Designing a minibinder for a Mitsuokella STAS domain-containing protein

The target is a STAS domain-containing protein from Mitsuokella, with the sequence: MKYVFISDDTATVAVDGRYDLVRNVEVTKEIQDALGQGCRRIHIDLSKTTYIDSSVEWSWIRMYRRVGDTNFRLSGASGMVLDALRTAKFDKWIR

The starting binder has the sequence: SNEELIEFVASEFRELREDLANDPEFREQYGPFIERRKEELVRELAREVGMSEEEARRILEEN

Computed backbone of the complex, before any changes:
Amino acid sequence: MKYVFISDDTATVAVDGRYDLVRNVEVTKEIQDALGQGCRRIHIDLSKTTYIDSSVEWSWIRMYRRVGDTNFRLSGASGMVLDALRTAKFDKWIR
Amino acid sequence: SNEELIEFVASEFRELREDLANDPEFREQYGPFIERRKEELVRELAREVGMSEEEARRILEEN
Repeated sequence: MKYVFISDDTATVAVDGRYDLVRNVEVTKEIQDALGQGCRRIHIDLSKTTYIDSSVEWSWIRMYRRVGDTNFRLSGASGMVLDALRTAKFDKWIR
Repeated sequence: SNEELIEFVASEFRELREDLANDPEFREQYGPFIERRKEELVRELAREVGMSEEEARRILEEN
């Protein structure tokens, strides 16, 4: 896996730089694989991410619905990424 | 590949559209967000694949 790291039952996503449509395709495949291996939580680590696009936000809606609201969280967002999360009302998942 | 990007976007939109149609609580919570962001996704797909925005929009709306 290039973007997803498994620890316990948590799949943690880390994308350095642009988390855009092209990266999102690969991340989503890796998340599906992690869930198939028994992971029940998803953590999106945005500490090194400088840009997200709408495809990523759409995919996050699907991810949280699959694992449940309490099992999906974001962290590390700053700058324009944090602003985008607040505009989308996704800051509730920062925890 | 372009085919993978197209299939990904079409599949994501189809599943969200089905959720919007079948889940009133989801539609109330996320319907406006999905509608506002659709044109951004159309532009992103068109740019990455090298197709027109009109064709990309057709893929999202007709799949």

All structures and outcomes here are computed predictions, and none comes from a binding measurement.

How does the binder mutation F26Y compare with the starting design? F26, in the binder's second helix, rests against the target's I61 and R65. The mutant ranks lower, so the starting design stays. Tyrosine reaches the same residues, and its hydroxyl gains no hydrogen bond to the target, which may make it a cost with no return. Farther away, the binder's E44 loses a hydrogen bond to the backbone of the target's S54.

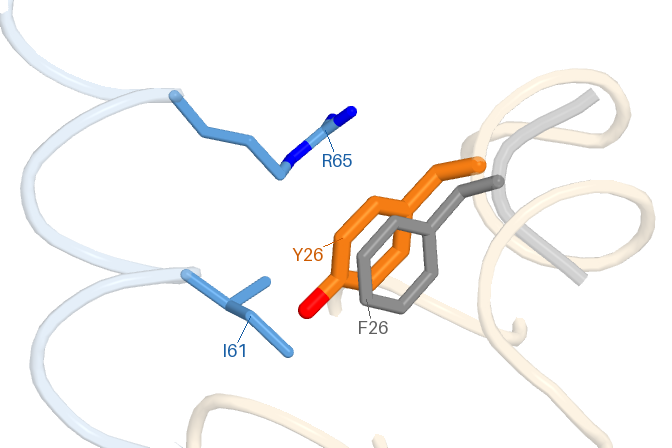
F26Y beside the target's I61 and R65, with the old side chain in gray, the new one in orange and target residues in blue. These views use one predicted model apiece and draw its polar contacts as dashes; the description keeps to bonds found in a majority of the models.

What happens with F26W+I34V? Along with the ring lying on the target's I61 and R65, this changes I34, a second-helix residue that touches the target's W58. The ranking is essentially unchanged, and neither mutation is kept. Both replacements preserve the original contacts. Position 26 evidently has room for a larger ring, so size alone is unlikely to explain the tyrosine result.

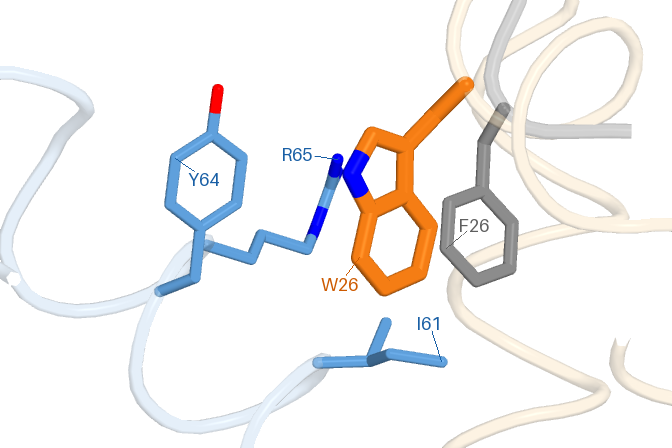
F26W with the target's I61, Y64 and R65.

How does E12R+R37V fare? E12, in the first helix, forms a hydrogen bond with the target's S59 and a salt bridge with its R62. R37, in the second, pairs with the target's E57 and lies against W58. The predicted effect is negative, leaving the starting design in place. R12 touches W58 but brings a positive charge close to R62, while V37 contacts S54 and W58 and cannot pair with E57. Either the repulsion or the lost salt bridges could be responsible.

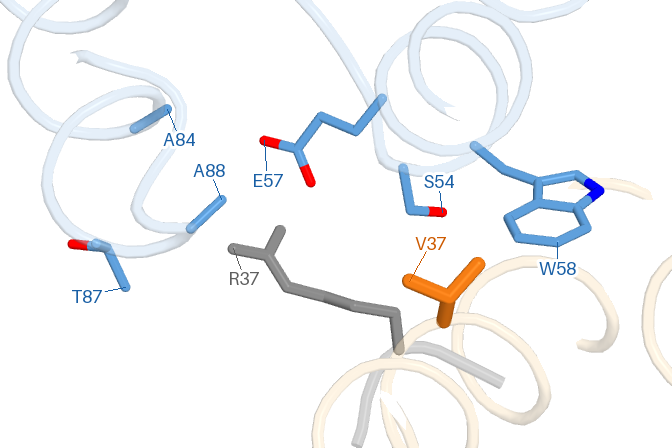
R37V with target residues including S54, E57 and W58.

What does F13W+Q29M do? F13, in the first helix, meets the target's W58, and Q29, in the second, only grazes its Y64 and K92. This mutant ranks about level with the starting design and is set aside. W13 still meets W58, and M29 makes no lasting contact with the target. One aromatic ring seems able to stand in for another at position 13.

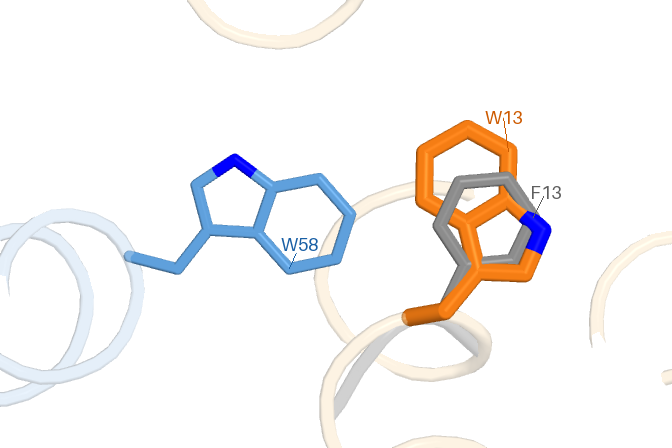
F13W next to the target's W58.

What is the effect of E12L+Y30W? E12 has its polar links to the target's S59 and R62. Y30, in the second helix, lies against the target's I61 and Y64 and hydrogen-bonds to the latter. The mutant ranks far higher and becomes the best design so far. L12 gives up the polar links but nestles among W58, S59 and R62. W30 keeps the tyrosine's contacts, hydrogen bond included, and extends to the target's F90 and W93. Covering more nonpolar surface at both sites probably outweighs the lost salt bridge, though the credit cannot be divided between the mutations.

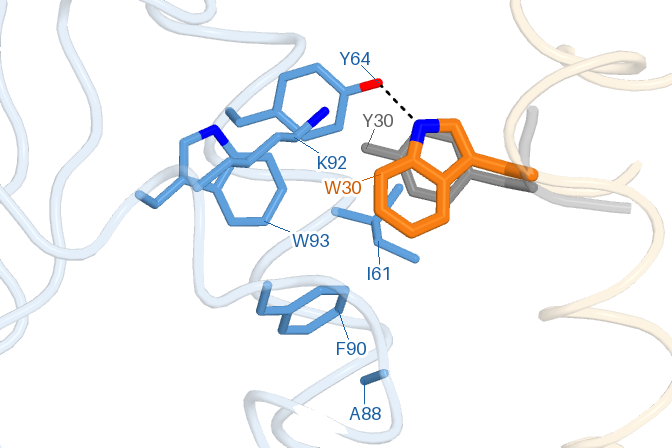
Y30W among target residues including I61, Y64, F90 and W93.

With L12 and W30 in place, how does L5N+E15D compare? Both positions are in the first helix, where L5 now just brushes the target's L21 and V25, and E15 forms a salt bridge with its R62. The predicted effect is positive, and both mutations are carried forward. N5 is as marginal a contact as the leucine, and the shorter D15 keeps the bridge. Elsewhere, the binder's S11 gains a hydrogen bond to R62, its L16 reaches the target's I61, and its E44 adds a hydrogen bond to S54. The gain may come from this slight resettling of the interface.

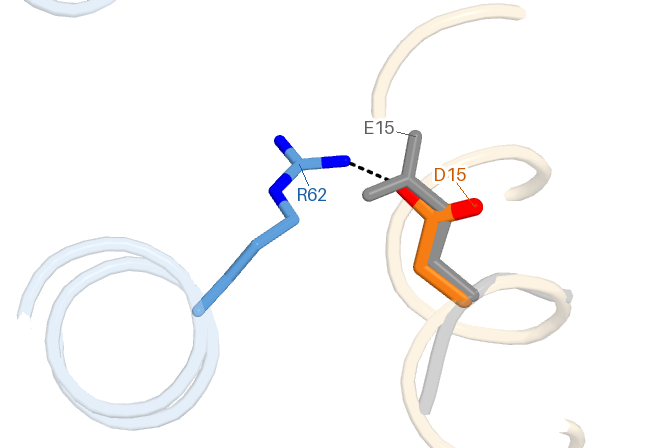
E15D beside the target's R62.

Where does V9L+L45F rank? V9, in the first helix, sits against the target's L21, which L45 in the second helix touches only lightly. It falls far below the best design so far and is dropped. L9 still contacts L21, but F45 has no stable contact with the target. The binder also loses the hold of S11 on the target's R62, of L12 on S59 and of L16 on I61. Larger side chains near L21 may crowd the binder's helices and shift their fit.

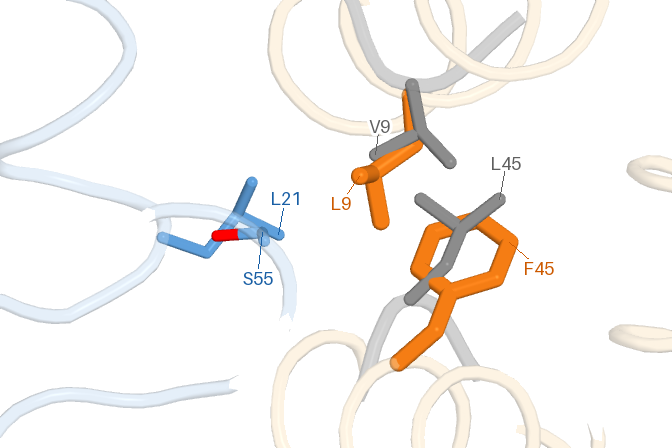
V9L and L45F with the target's L21 and S55.

What comes of F8Y+F33V? F8, in the first helix, covers the target's L21, N24, V25 and T28, while F33, in the second, contacts its I61 and A88. The predicted effect is strongly negative, and the pair is discarded. Y8 hydrogen-bonds to N24 and T28 but leaves L21, and the small V33 no longer reliably reaches the target. The new hydrogen bonds apparently cannot make up for the lost nonpolar contact, although either mutation could carry most of the cost.

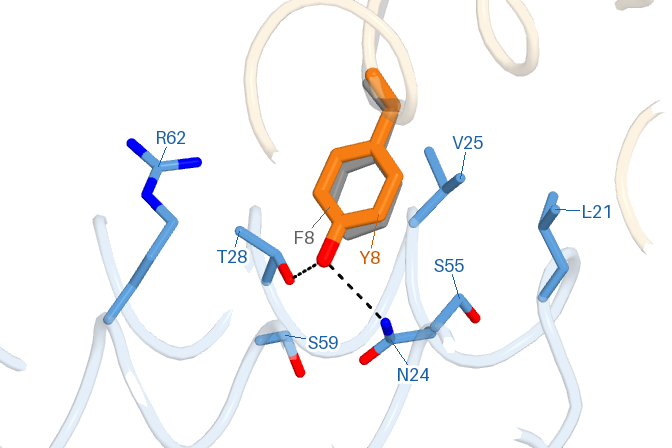
F8Y with target residues including L21, N24, V25 and T28.

What about E4W alone? E4, near the start of the first helix, makes a salt bridge with the target's K29. The mutant ranks lower, so glutamate stays. Tryptophan finds no steady partner on the target, and the loss of the charge pair is the likely cause. A large nonpolar side chain offers little unless it has a surface to settle on.

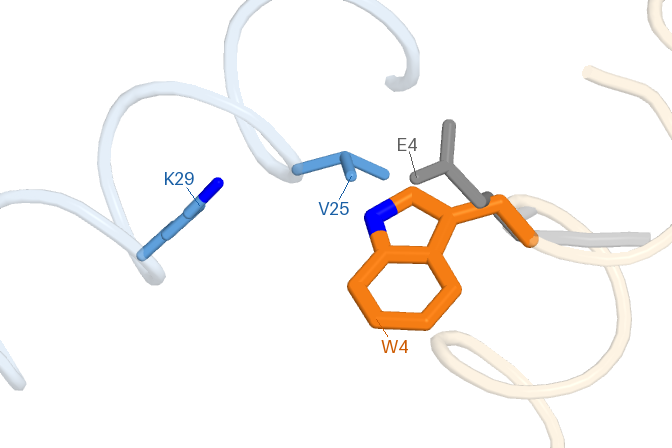
E4W near the target's V25 and K29.

How does N5L+L12E, which restores two starting residues, turn out? N5 skims the target's L21 and V25, and L12 lies among its W58, S59 and R62. The result ranks far lower and is not kept. L5 remains peripheral, whereas E12 recovers its hydrogen bond to S59 and salt bridge to R62 but lacks the contact with W58. Since W30 is still present, this suggests that leucine at position 12 has value of its own, though the change at position 5 may contribute.

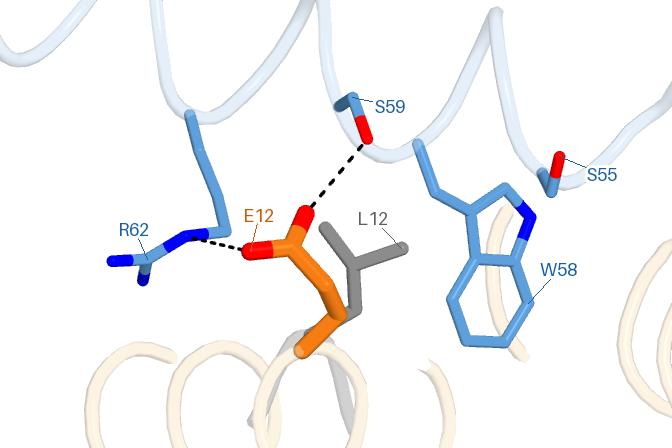
L12E with the target's S55, W58, S59 and R62.

What follows from F8Y+E44H? F8 spans the target's L21, N24, V25 and T28. E44, in the second helix, sits near the like-charged D53 of the target and hydrogen-bonds to S54 and to the backbone of S54 and S55. The ranking drops sharply, and the best design so far stands. Y8 keeps the phenylalanine's contacts this time and adds a hydrogen bond to T28, while H44 touches only D53. Glutamate is well suited to accepting backbone hydrogen bonds at the start of a helix, and these may be worth more than relief from D53. Tyrosine could also share the blame.

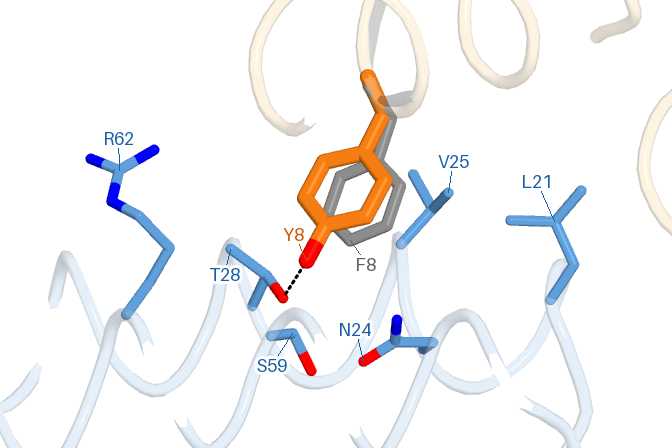
F8Y with target residues including L21, N24, V25 and T28.

How does Q29E+I34V compare? Q29 makes only glancing contact with the target's Y64 and K92, and I34 leans on its W58. The predicted effect is neutral, and neither mutation is adopted. E29 forms a salt bridge with K92, and V34 retains the W58 contact. A charge pair at the rim of an interface competes with water, which may be why this one brings no clear gain.

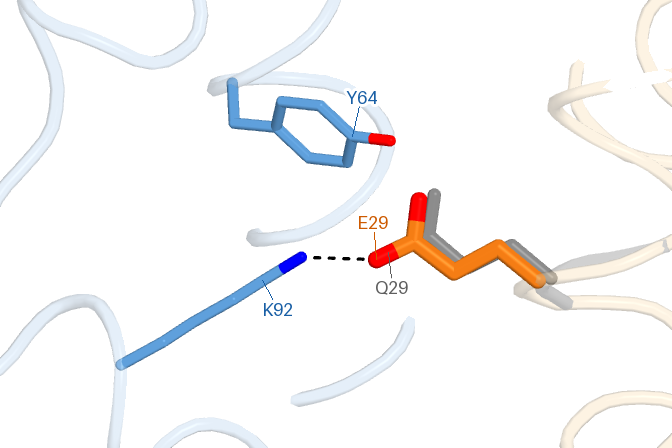
Q29E with the target's Y64 and K92.

What does F13L do on its own? The ring of F13 lies against the target's W58. This mutant ranks lower, and phenylalanine is retained. Leucine still touches W58, but the binder's S11 loses its hydrogen bond to the target's R62 and its L16 slips off I61. Given that tryptophan is tolerated here, a broad aromatic side chain probably supports this part of the interface better than a smaller aliphatic one.

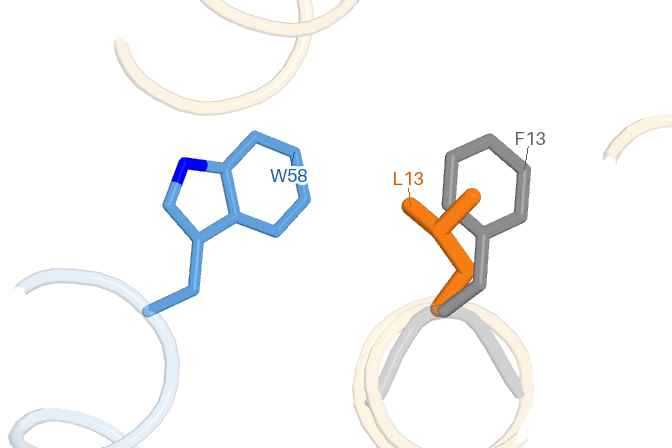
F13L next to the target's W58.

Where does L12F+K38R land? L12 contacts the target's W58, S59 and R62, and K38, in the second helix, scarcely reaches W58. The predicted effect is large and negative, so both are left behind. F12 touches the same residues as leucine, R38 makes no persistent target contact, and the binder's L16 loses the target's I61. These contacts do not readily explain so large a fall. A rigid ring may fit position 12 poorly, but its effect is not separated from that of R38.

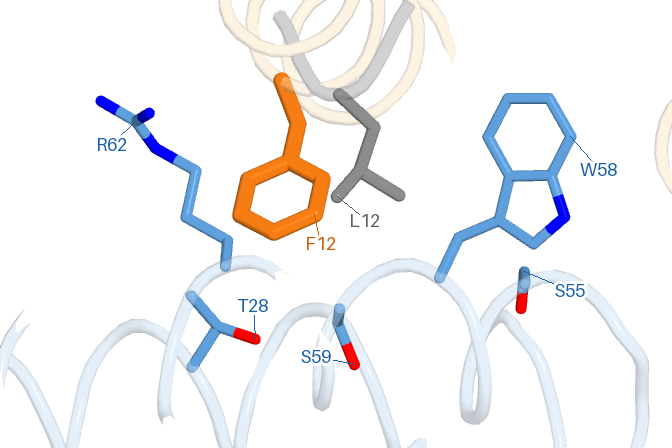
L12F among target residues including W58, S59 and R62.

And what of F8H+L12F? F8 lies across the target's L21, N24, V25 and T28, and L12 sits by its W58, S59 and R62. The mutant ranks much lower than the best design so far and is dropped. H8 hydrogen-bonds to N24 but loses L21, while F12 again keeps leucine's partners. Both mutants containing F12 fall steeply, as do all those with a more polar ring at position 8, so either mutation is a plausible cause.

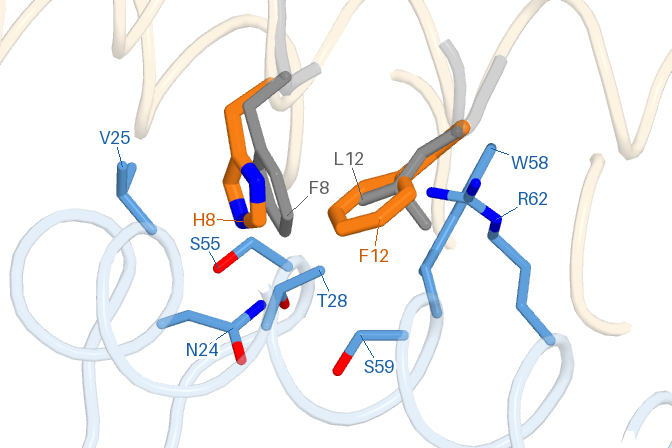
F8H and L12F with target residues including N24, V25, T28, W58 and R62.

What is the effect of L41V? L41, in the second helix, presses against the target's S55 and W58. The mutant ranks higher, and V41 is carried forward. Valine keeps those contacts and adds S54. Elsewhere, the binder's D19 gains a salt bridge to the target's R62, its N5 reaches L21 and its F33 reaches E57, while F8 loses L21, S11 loses its bond to R62 and L12 leaves S59. The shorter side chain may let the helix sit more snugly against the target's serines.

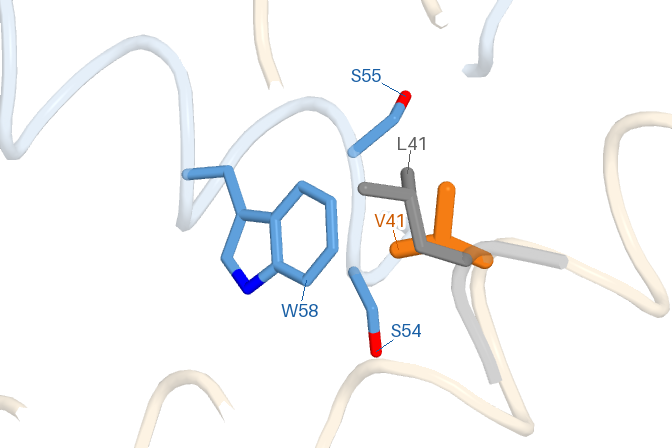
L41V with the target's S54, S55 and W58.

With V41 included, how does L16F+R36D fare? L16, in the first helix, touches the target's W58 and R62, whereas R36, in the second, has no regular partner on the target. The ranking hardly moves, and the best design so far remains. F16 keeps W58 and trades R62 for I61, and D36 stays clear of the target. Position 16 seems to accept either nonpolar side chain, and charge at position 36 appears to matter little.

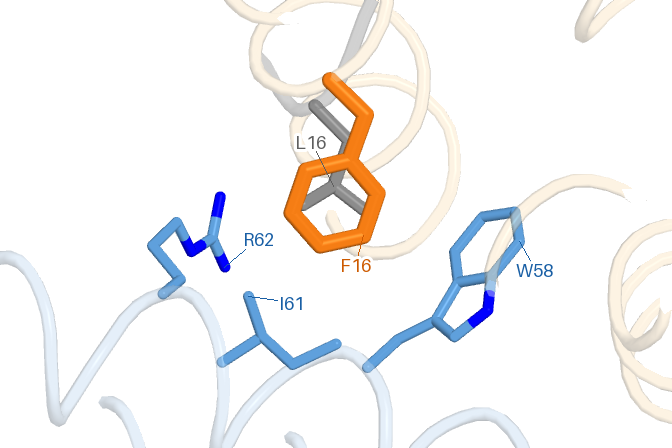
L16F with the target's W58, I61 and R62.

What happens with K38P+E44F? K38 now rests on the target's W58, and E44 lies against its D53 and S54 while hydrogen-bonding to the backbone of S54 and S55. The predicted effect is strongly negative, and neither mutation is kept. P38 loses its hold on the target, and F44 touches D53 and S55 without the hydrogen bonds. The binder's I34 also leaves W58, and its R37 and V41 leave S54. Proline probably distorts the second helix, compounding the loss of the glutamate's anchor.

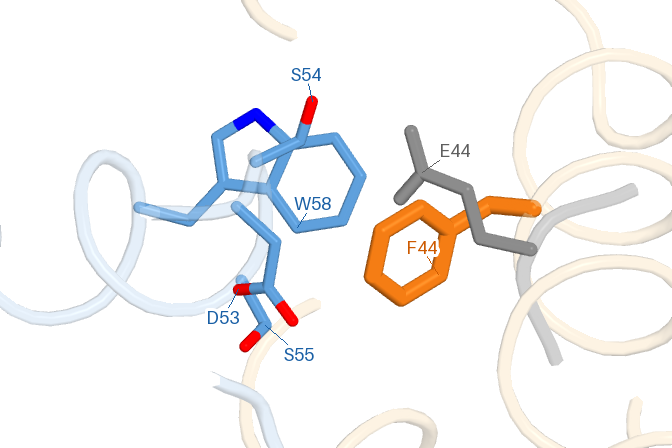
E44F with the target's D53, S54, S55 and W58, with the old binder superimposed on the new pose.

The best design overall carries L5N+E12L+E15D+Y30W+L41V. It ranks far higher than the starting design, and its interface is predicted with confidence. Its sequence is: SNEENIEFVASLFRDLREDLANDPEFREQWGPFIERRKEEVVRELAREVGMSEEEARRILEEN

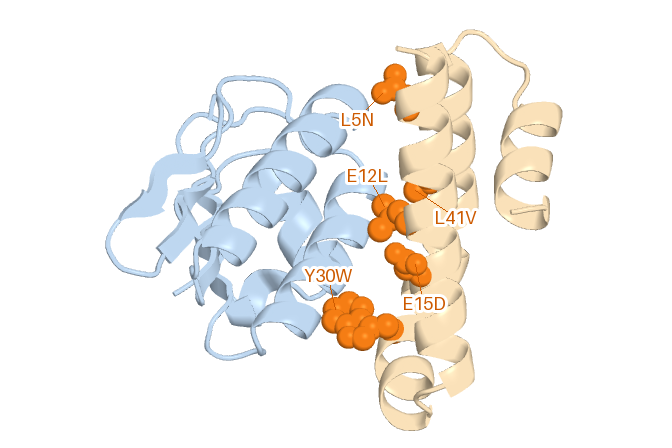
The whole final complex, with the target in pale blue, the binder in pale orange and side chains that differ from the start as orange spheres.

For this target, the predictions favor a nonpolar center built around its W58 and I61. On the binder, that means leucine at 12, an aromatic ring at 13, leucine or phenylalanine at 16, isoleucine or valine at 34, and a compact valine at 41. Phenylalanine suits position 26, and tryptophan at 30 extends the contact to the target's F90 and W93. The best design also keeps F8 over the target's V25 and T28, and F33 against I61, A88 and F90. The preferences at 8, 12, 30 and 33 rest on paired mutations and are less certain individually.

Around that center, the predictions favor matched polar partners: the binder's E4 for the target's K29, D15 and D19 for R62, D19 and D23 for R65, R37 for E57, and E44 for the backbone of S54 and S55. They argue against tryptophan at 4, leucine at 13 and tyrosine at 26. On the evidence of pairs, they also disfavor a charge or a phenylalanine at 12, a more polar ring at 8, a small residue at 33, added bulk at 9 and 45, proline within the second helix, and giving up the hydrogen bonds of E44.